# Editing a nanobody against the ribonuclease P protein

The target is the ribonuclease P protein component from Clostridium acetobutylicum.

Target sequence: MKENRIRKNAEFRRVYRKGKSFSNRLLVLYVYKNYILKDINRIGISVSKKVGKSVVRSRVKRLIGESYRLNSSNLKKGHDFVIIARTACNGKRYSDIEDSIKNLFNKAGLVIYDEKNIT

Starting nanobody, numbered sequentially along its chain: QVQLVETGGGLVQPGGSLRLSCTASGFIDDALKYTWYRQAPGKQRELVAVIIPVFGDINYTDSVRGRFTISRDNTKNMVYLQMNSLKPEDTAVYYCNVNSSDSWGQGTQVTVSS

This is the structural model for those sequences.
Amino acid sequence: MKENRIRKNAEFRRVYRKGKSFSNRLLVLYVYKNYILKDINRIGISVSKKVGKSVVRSRVKRLIGESYRLNSSNLKKGHDFVIIARTACNGKRYSDIEDSIKNLFNKAGLVIYDEKNIT
Amino acid sequence: QVQLVETGGGLVQPGGSLRLSCTASGFIDDALKYTWYRQAPGKQRELVAVIIPVFGDINYTDSVRGRFTISRDNTKNMVYLQMNSLKPEDTAVYYCNVNSSDSWGQGTQVTVSS
Repeated sequence: MKENRIRKNAEFRRVYRKGKSFSNRLLVLYVYKNYILKDINRIGISVSKKVGKSVVRSRVKRLIGESYRLNSSNLKKGHDFVIIARTACNGKRYSDIEDSIKNLFNKAGLVIYDEKNIT
Repeated sequence: QVQLVETGGGLVQPGGSLRLSCTASGFIDDALKYTWYRQAPGKQRELVAVIIPVFGDINYTDSVRGRFTISRDNTKNMVYLQMNSLKPEDTAVYYCNVNSSDSWGQGTQVTVSS
């Protein structure tokens, strides 16, 4: 899980240009199917400068990353994600971010309800 | 949710120009994806242009690149499509969309006829 970050600008661009998008009040999610890396998911996280100052943006990015890490084991594999924090994320608690992420993955149809894929 | 109204369509001769406007209501910001689509009679709705303001990213389908320009007015919550050098194959109903919403406007008809 920890090694599955998107960091290169070209990879972010591929995801948000070609991927499907989903949004709620706090976050935007882009989903792009990766036909090469079929057994993993990767995630890129962006926090708009309009969310706040550097310390606020760093906190928001950390909350998104942690919520994804703790809530990604039951997602369909083989996708690249980009998550963008909207301005409403400023001052939100972990539970608010977690609810938002779960809502987006559910909207995207990516949640697996069968526990057999965990092992 | 965001409601959308498209305006600015009309009848124009080949080589002419039109400027389409999309007025969005509701809560929108720089993190959302703004898209123009078009649908010609008997054809599937196709992507024309997209802007994603937070990344400063703009892209076009190949058939309109260099002729159409998408832009956004942050002060008015408006998205525009400037269409130059229009061709008969650009004839379609044009729709704008925010972030792949299932909520579509009625669209605006563009007809390019000699």

All structures and changes in binding described here come from computation, and none has been checked by measurement.

## CDR2 and CDR1 at the margins of the site

On the matter of p.Ile58Thr, predicted binding is essentially unaffected. The binder's Ile58, in CDR2, only grazes target Arg17, whereas Thr58 hydrogen-bonds to it through its own backbone. Binder Asn99 also gains a hydrogen bond to target Ser21. These additions bring no clear advantage, so the starting nanobody remains the running best.

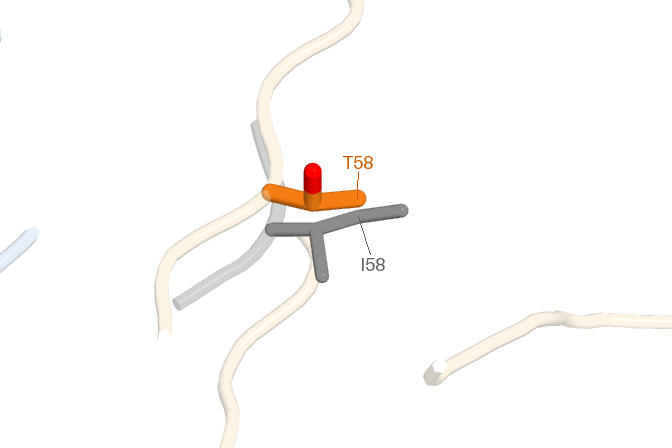
The p.Ile58Thr site, with the old side chain gray and the new one orange; target residues, blue in close-ups, are too distant to appear here. In every panel, a dashed line is a polar contact in that particular model; the discussion ignores those that don't recur across predictions.

With p.Ile28Thr in place, predicted binding is much weaker than for the running best. Neither side chain at this CDR1 position keeps contact with the target, yet binder Val54 loses its packing against target Ser48, as does binder Asp57 against target Tyr16. Direct contacts cannot explain this; perhaps isoleucine supports the loop's shape.

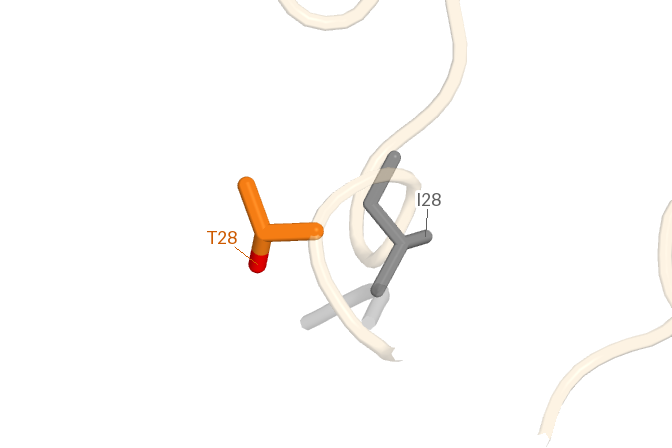
The p.Ile28Thr site, with the old binder laid onto the new pose and no target residue near enough to draw.

## The surface around target Tyr16 and Tyr30

Assuming the binder acquires p.Asp30Glu/p.Lys33Arg, the complex is expected to be more stable. Glu30 gives up the aspartate's salt bridge to target Lys50, but still rests against that residue and now touches and hydrogen-bonds to target Ser48. Arg33 keeps the lysine's contact with target Tyr30 and adds hydrogen bonds to the target backbone at Tyr16, Arg17 and Gly19. Its guanidinium group suits a cluster of carbonyls, although either edit could supply the gain. Both carry forward.

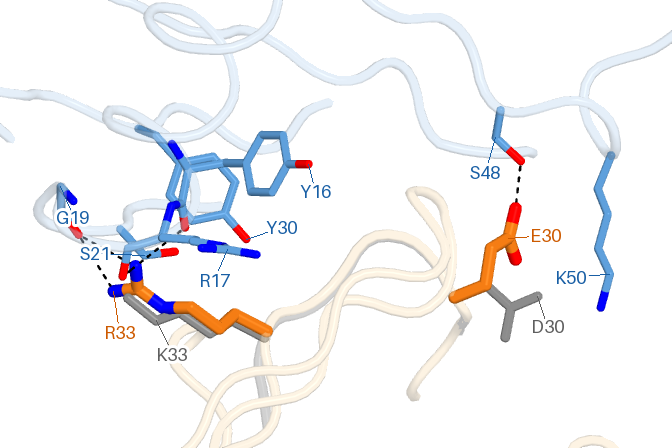
The p.Asp30Glu/p.Lys33Arg edits beside target Tyr16, Arg17, Gly19, Tyr30, Ser48 and Lys50.

For the p.Leu32Phe variant, the computed binding result is a gain over the running best. Leucine lies against target Arg86, while the larger ring also reaches target Val28, plausibly covering more nonpolar surface. Nearby, the backbones of binder Ala31 and Arg33 gain hydrogen bonds to target Tyr30, and binder Asp29 settles against target Arg86. Phe32 is kept.

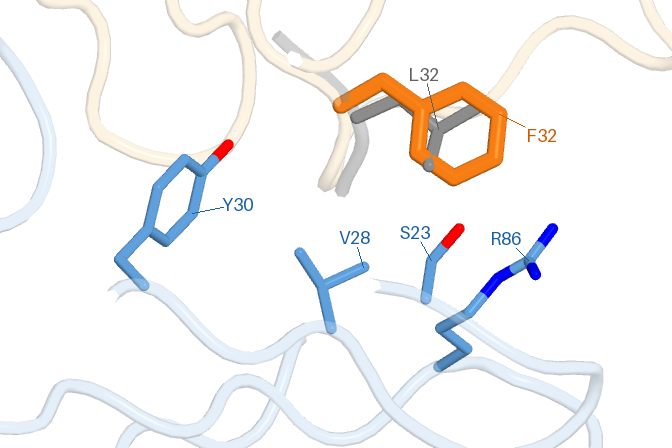
The p.Leu32Phe edit with target Ser23, Val28, Tyr30 and Arg86.

The p.Arg33Trp/p.Phe55Ile design is predicted to bind far more loosely than the running best. It cannot be placed reliably on the target, so its contacts are unknown. Tryptophan cannot reproduce arginine's spread of hydrogen bonds, and isoleucine removes the CDR2 ring that sits against target Phe12, Tyr16, Ser46 and Ile84. Either change could be responsible.

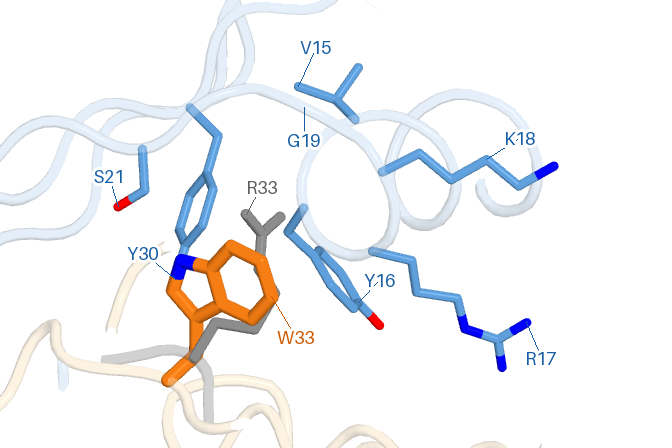
The p.Arg33Trp edit, laid onto the earlier design's pose, near target Tyr16, Arg17, Gly19 and Tyr30.

## CDR3 and the strand at target Ser21

As for p.Asn99Met/p.Ser100Asp, predicted binding improves. Binder Asn99 touches and hydrogen-bonds to target Ser21; Met99 keeps that contact, bonds through its backbone and extends its nonpolar side chain to target Tyr30. Asp100 loses the serine's contact with target Lys20, but retains the bond to the Ser21 backbone and adds one to its side chain.

Elsewhere, binder Ala31 now meets target Val28, and binder Asp57 hydrogen-bonds to target Tyr16. The contributions of the two edits cannot be separated, and both join the running best.

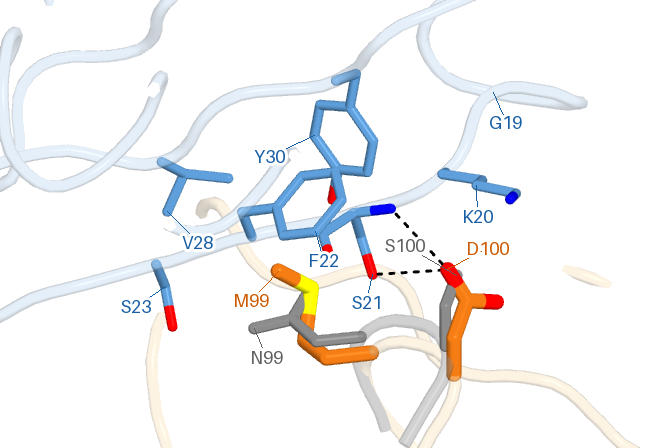
The p.Asn99Met/p.Ser100Asp edits alongside target Lys20, Ser21, Ser23 and Tyr30.

## CDR1 between target Arg86 and Tyr30

With p.Asp29Gln/p.Asn59Gln in place, modelled binding is much weaker than for the running best. Binder Asp29 lies against target Arg86 in a salt bridge, whereas neutral Gln29 merely brushes target Thr87. Binder position 59 contacts target Arg17 with either side chain, but other CDR2 interactions with target Phe12, Tyr16 and Ser48 drop out. The missing charge is a plausible cause, though this pair does not isolate it.

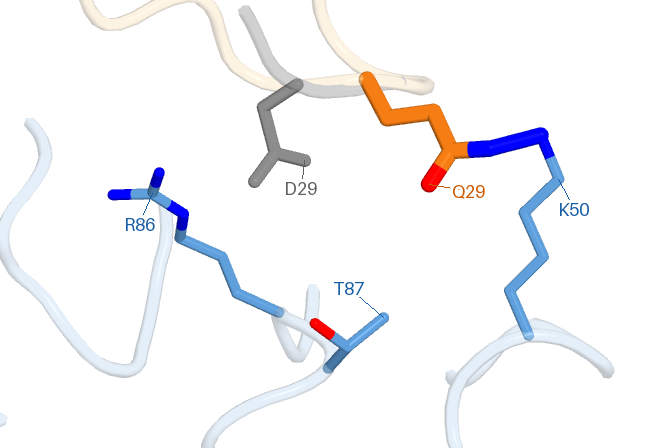
The p.Asp29Gln edit with target Lys50, Arg86 and Thr87.

If the binder acquires p.Ala31His/p.Met99Val, the complex is expected to be far less stable. Binder Ala31 fits against target Val28 and Ile84, with its backbone bonded to target Tyr30. Of these, histidine keeps only Ile84, turning instead to target Arg86 and the Ala85 backbone. The short, branched Val99 makes only glancing contact where methionine engages target Ser21 and Tyr30. Too much bulk at one site and too little reach at the other may both contribute.

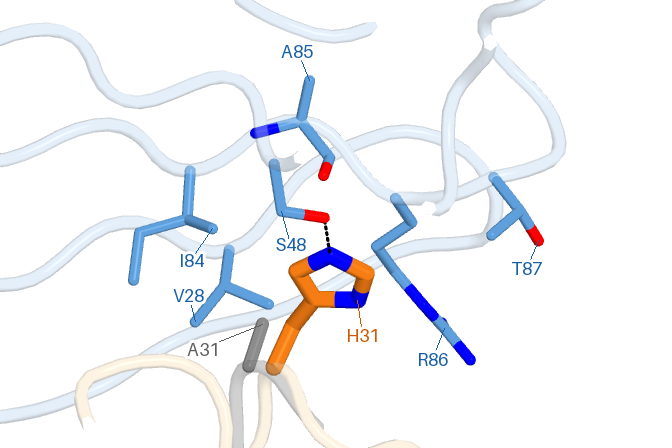
The p.Ala31His edit among target Val28, Ile84, Ala85 and Arg86.

When binding is computed for p.Phe32Leu/p.Arg33Gly, the result is a large loss relative to the running best. Leu32 retains target Arg86 but no longer reaches target Ser23 or Val28. Gly33 has no side chain to bond to the target backbone and scarcely meets target Tyr30. Backbone hydrogen bonds from binder Ala31 and Met99 also disappear, suggesting that the disturbance spreads beyond the edited pair.

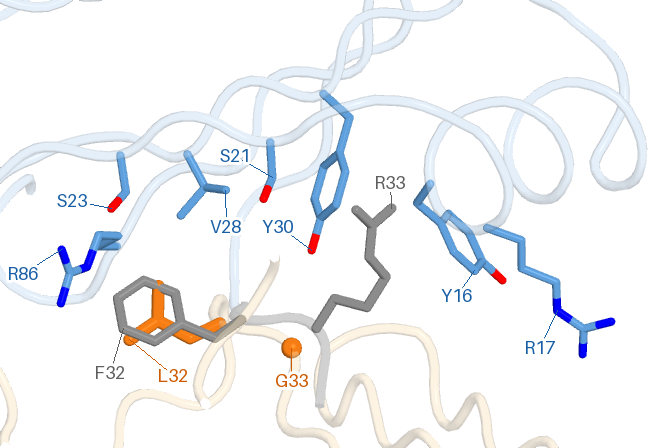
The p.Phe32Leu/p.Arg33Gly edits with target Tyr16, Arg17, Ser23, Val28, Tyr30 and Arg86.

For p.Phe32Val/p.Arg33His, the prediction is a much looser binder than the running best. No dependable bound arrangement emerges, so there are no new contacts to interpret. Valine probably cannot span target Ser23, Val28 and Arg86 as phenylalanine does, and histidine lacks arginine's reach toward the target backbone.

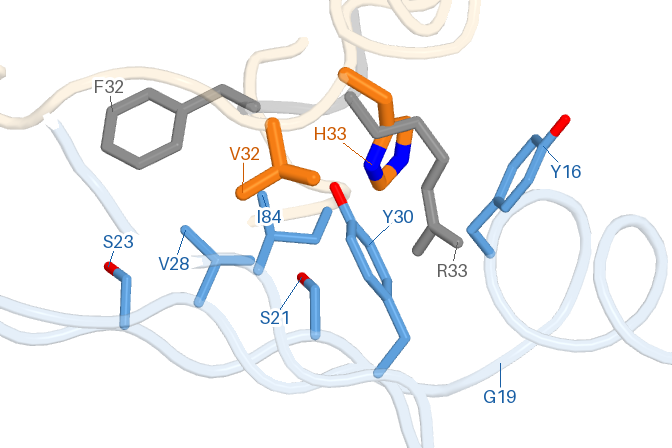
The p.Phe32Val/p.Arg33His edits, laid onto the earlier design's pose, near target Tyr16, Gly19, Ser23, Val28 and Tyr30.

In the case of p.Asp29Gln/p.Ala31Phe, predicted binding suffers. Gln29 hydrogen-bonds to target Arg86 in place of the salt bridge. Phe31 spreads along target Ile84 through Thr87, but gives up alanine's contact with target Val28 and its backbone bond to target Tyr30. The loss is smaller than in the earlier Gln29 design, though the different partner edits leave the reason open.

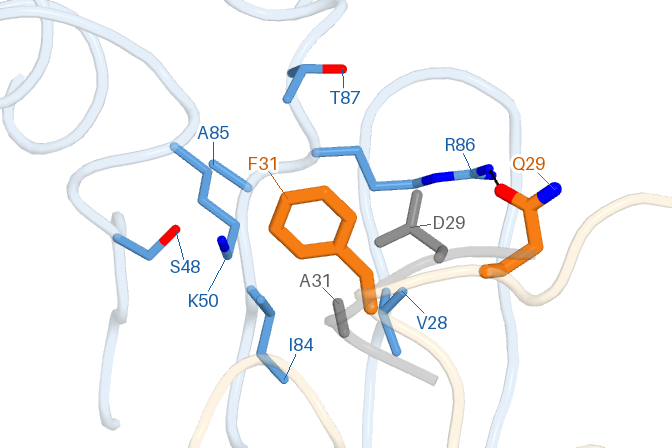
The p.Asp29Gln/p.Ala31Phe edits beside target Val28, Ile84, Ala85, Arg86 and Thr87.

With p.Asp29Gly alone, binding is predicted to be much weaker than for the running best. Glycine loses both the packing and the salt bridge with target Arg86 and finds no lasting replacement. Binder Arg33 also loses its bond to the target Arg17 backbone, binder Val54 its contact with target Ser48, and binder Asp57 its bond to target Tyr16. Lost charge and added loop flexibility could each matter.

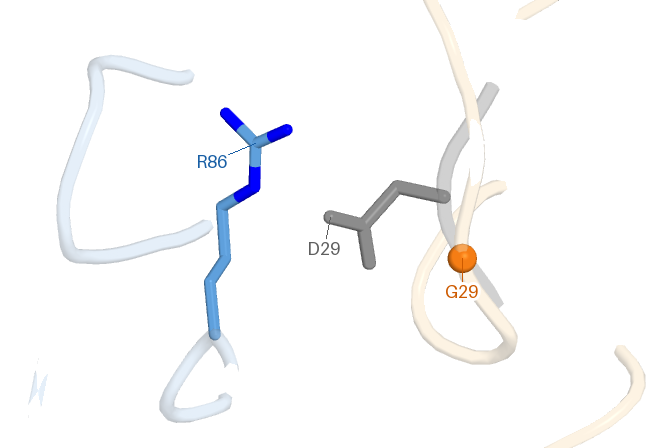
The p.Asp29Gly edit and target Arg86.

Assuming the binder takes on p.Asp29Ser, the modelled complex is far less stable. Ser29 hardly reaches target Arg86, and the same interactions of binder Val54 and Asp57 disappear. Serine is polar and less flexible than glycine, so the shared problem is more likely the missing carboxylate.

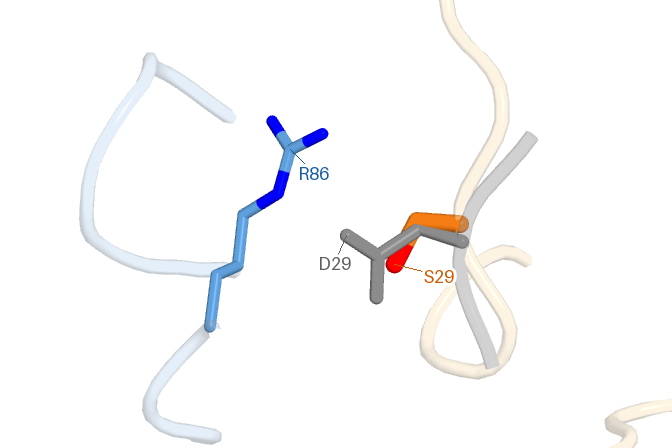
The p.Asp29Ser edit opposite target Arg86.

Examining p.Arg33His on its own gives a predicted loss of binding relative to the running best. Histidine still touches and hydrogen-bonds to target Tyr30, but arginine's bonds to the target backbone at Tyr16, Arg17 and Gly19 are gone. Binder Ala31 also loses its hold on target Val28 and Tyr30. The drop is milder than with p.Phe32Val/p.Arg33His, which suggests that valine adds a cost in that pair.

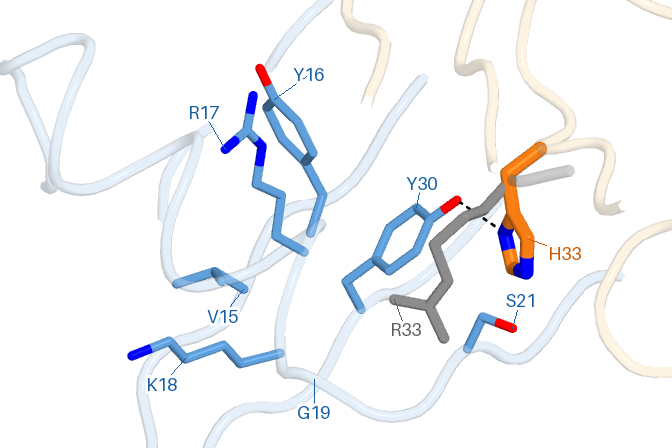
The p.Arg33His edit with target Tyr16, Arg17, Gly19 and Tyr30.

The p.Asp29Tyr/p.Asn59Arg binder is expected to be far looser than the running best. Tyr29 lies against target Ser48, Arg86 and Thr87 and hydrogen-bonds to Thr87, but forms no salt bridge. Arg59 only skims target Arg17, where asparagine sits closely, possibly because like charges repel. The indirect losses match those of p.Asp29Gly, hinting that extra contacts do not replace the charge pair, although Arg59 may share the blame.

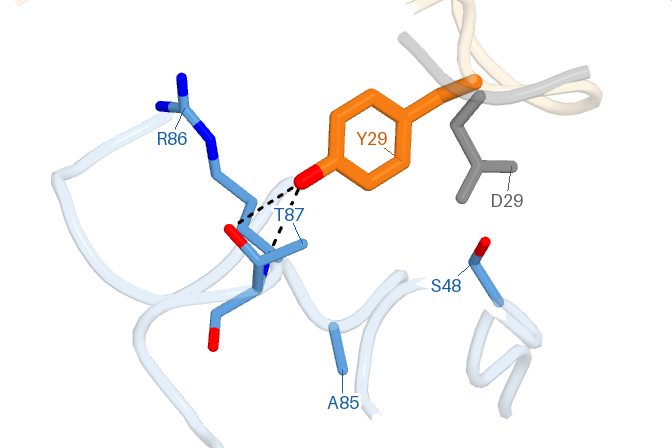
The p.Asp29Tyr edit, with the old binder laid onto the new pose, near target Ser48, Ala85, Arg86 and Thr87.

On the matter of p.Phe32Leu alone, predicted binding suffers. Leucine again keeps target Arg86 while losing target Ser23 and Val28, and binder Ala31 loses its interactions with target Val28 and Tyr30. This agrees with the earlier gain from the ring. The larger loss for p.Phe32Leu/p.Arg33Gly implies that removing arginine carries a further cost.

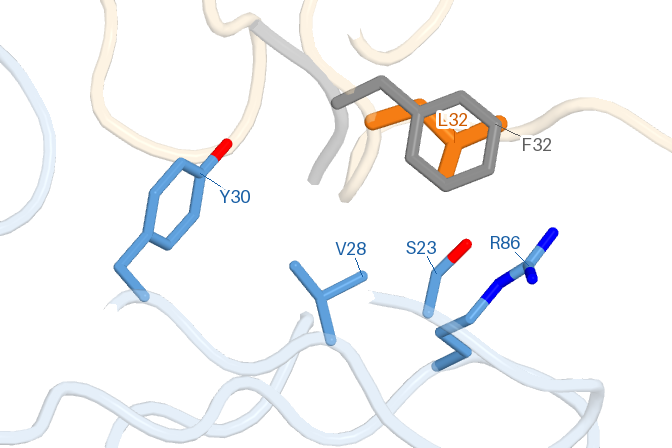
The p.Phe32Leu edit beside target Ser23, Val28, Tyr30 and Arg86.

## Around the target helix carrying Phe12 and Tyr16

With p.Phe55Trp in place, computed binding is weaker than for the running best. Tryptophan keeps phenylalanine's contacts with target Phe12, Tyr16, Ser46 and Ile84 and adds a hydrogen bond to Ser46. Binder Glu30 also gains a salt bridge to target Lys50. The contacts do not explain the loss; the larger ring may simply fit less comfortably.

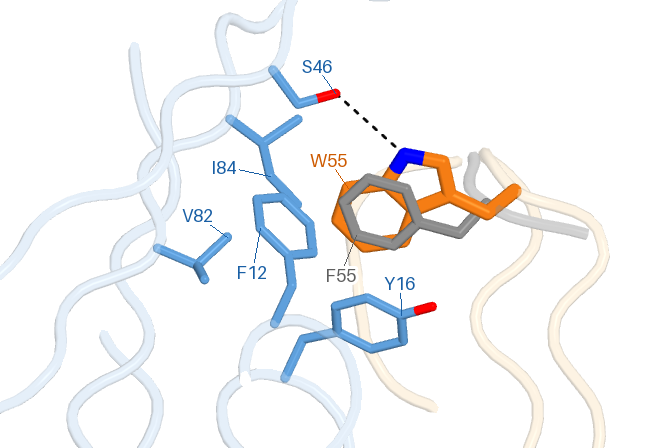
The p.Phe55Trp edit among target Phe12, Tyr16, Ser46, Val82 and Ile84.

Should the binder acquire p.Ile28Arg/p.Arg33Trp, the complex is predicted to be far less stable. As with the earlier Trp33 design, its position on the target is uncertain. It removes the arginine that bonds to the target backbone and puts a charge at binder position 28, where isoleucine may support the loop. Trp33 is never tested alone, so its share is unknown.

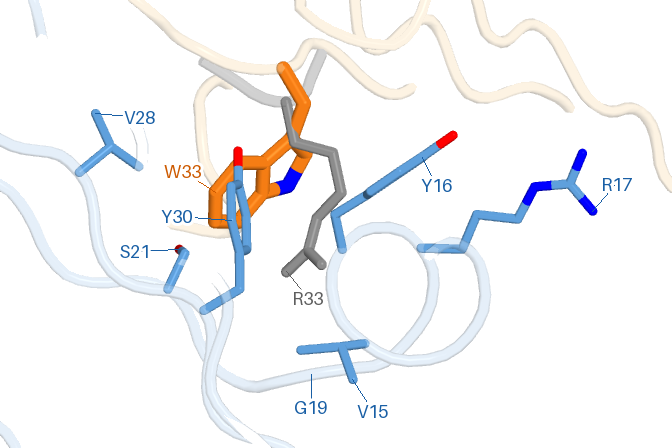
The p.Arg33Trp edit, laid onto the earlier design's pose, with target Tyr16, Arg17, Gly19, Val28 and Tyr30.

## The whole interface

The best design overall carries p.Asp30Glu/p.Leu32Phe/p.Lys33Arg/p.Asn99Met/p.Ser100Asp and is predicted to bind far better than the starting nanobody, with a confidently modelled interface.

Final sequence: QVQLVETGGGLVQPGGSLRLSCTASGFIDEAFRYTWYRQAPGKQRELVAVIIPVFGDINYTDSVRGRFTISRDNTKNMVYLQMNSLKPEDTAVYYCNVMDSDSWGQGTQVTVSS

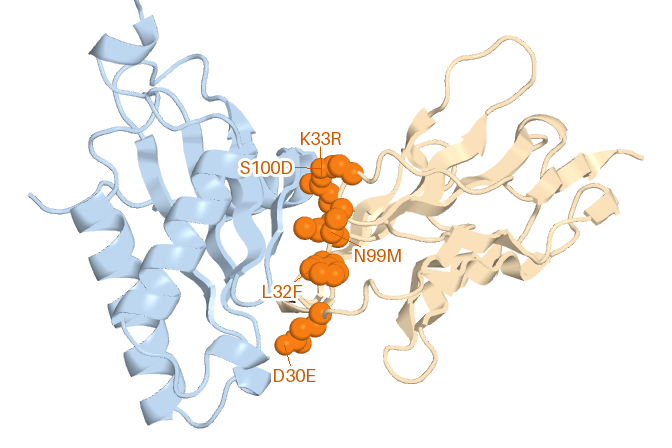
The final complex, with the target pale blue, the binder pale orange and the side chains that differ from the start as orange spheres.

The predictions favor a binder whose CDR1 offers a carboxylate at 29 for target Arg86, an aromatic ring at 32 across target Ser23, Val28 and Arg86, and arginine at 33 for target Tyr30 and the backbone around target Arg17. In CDR2, they prefer phenylalanine to tryptophan at 55, against target Phe12, Tyr16 and Ile84. Binder Ile28 is worth keeping despite having no steady target contact. A small residue at binder position 31, along with binder Glu30 near target Ser48 and binder Met99 and Asp100 at target Ser21, also looks suitable, but that evidence comes only from paired edits.

The predictions argue against neutralizing binder position 29, shrinking 32, replacing the arginine at 33 or making 28 polar. They also give little reason to add bulk at 31 or 55, since designs that gain contacts this way still have weaker predicted binding.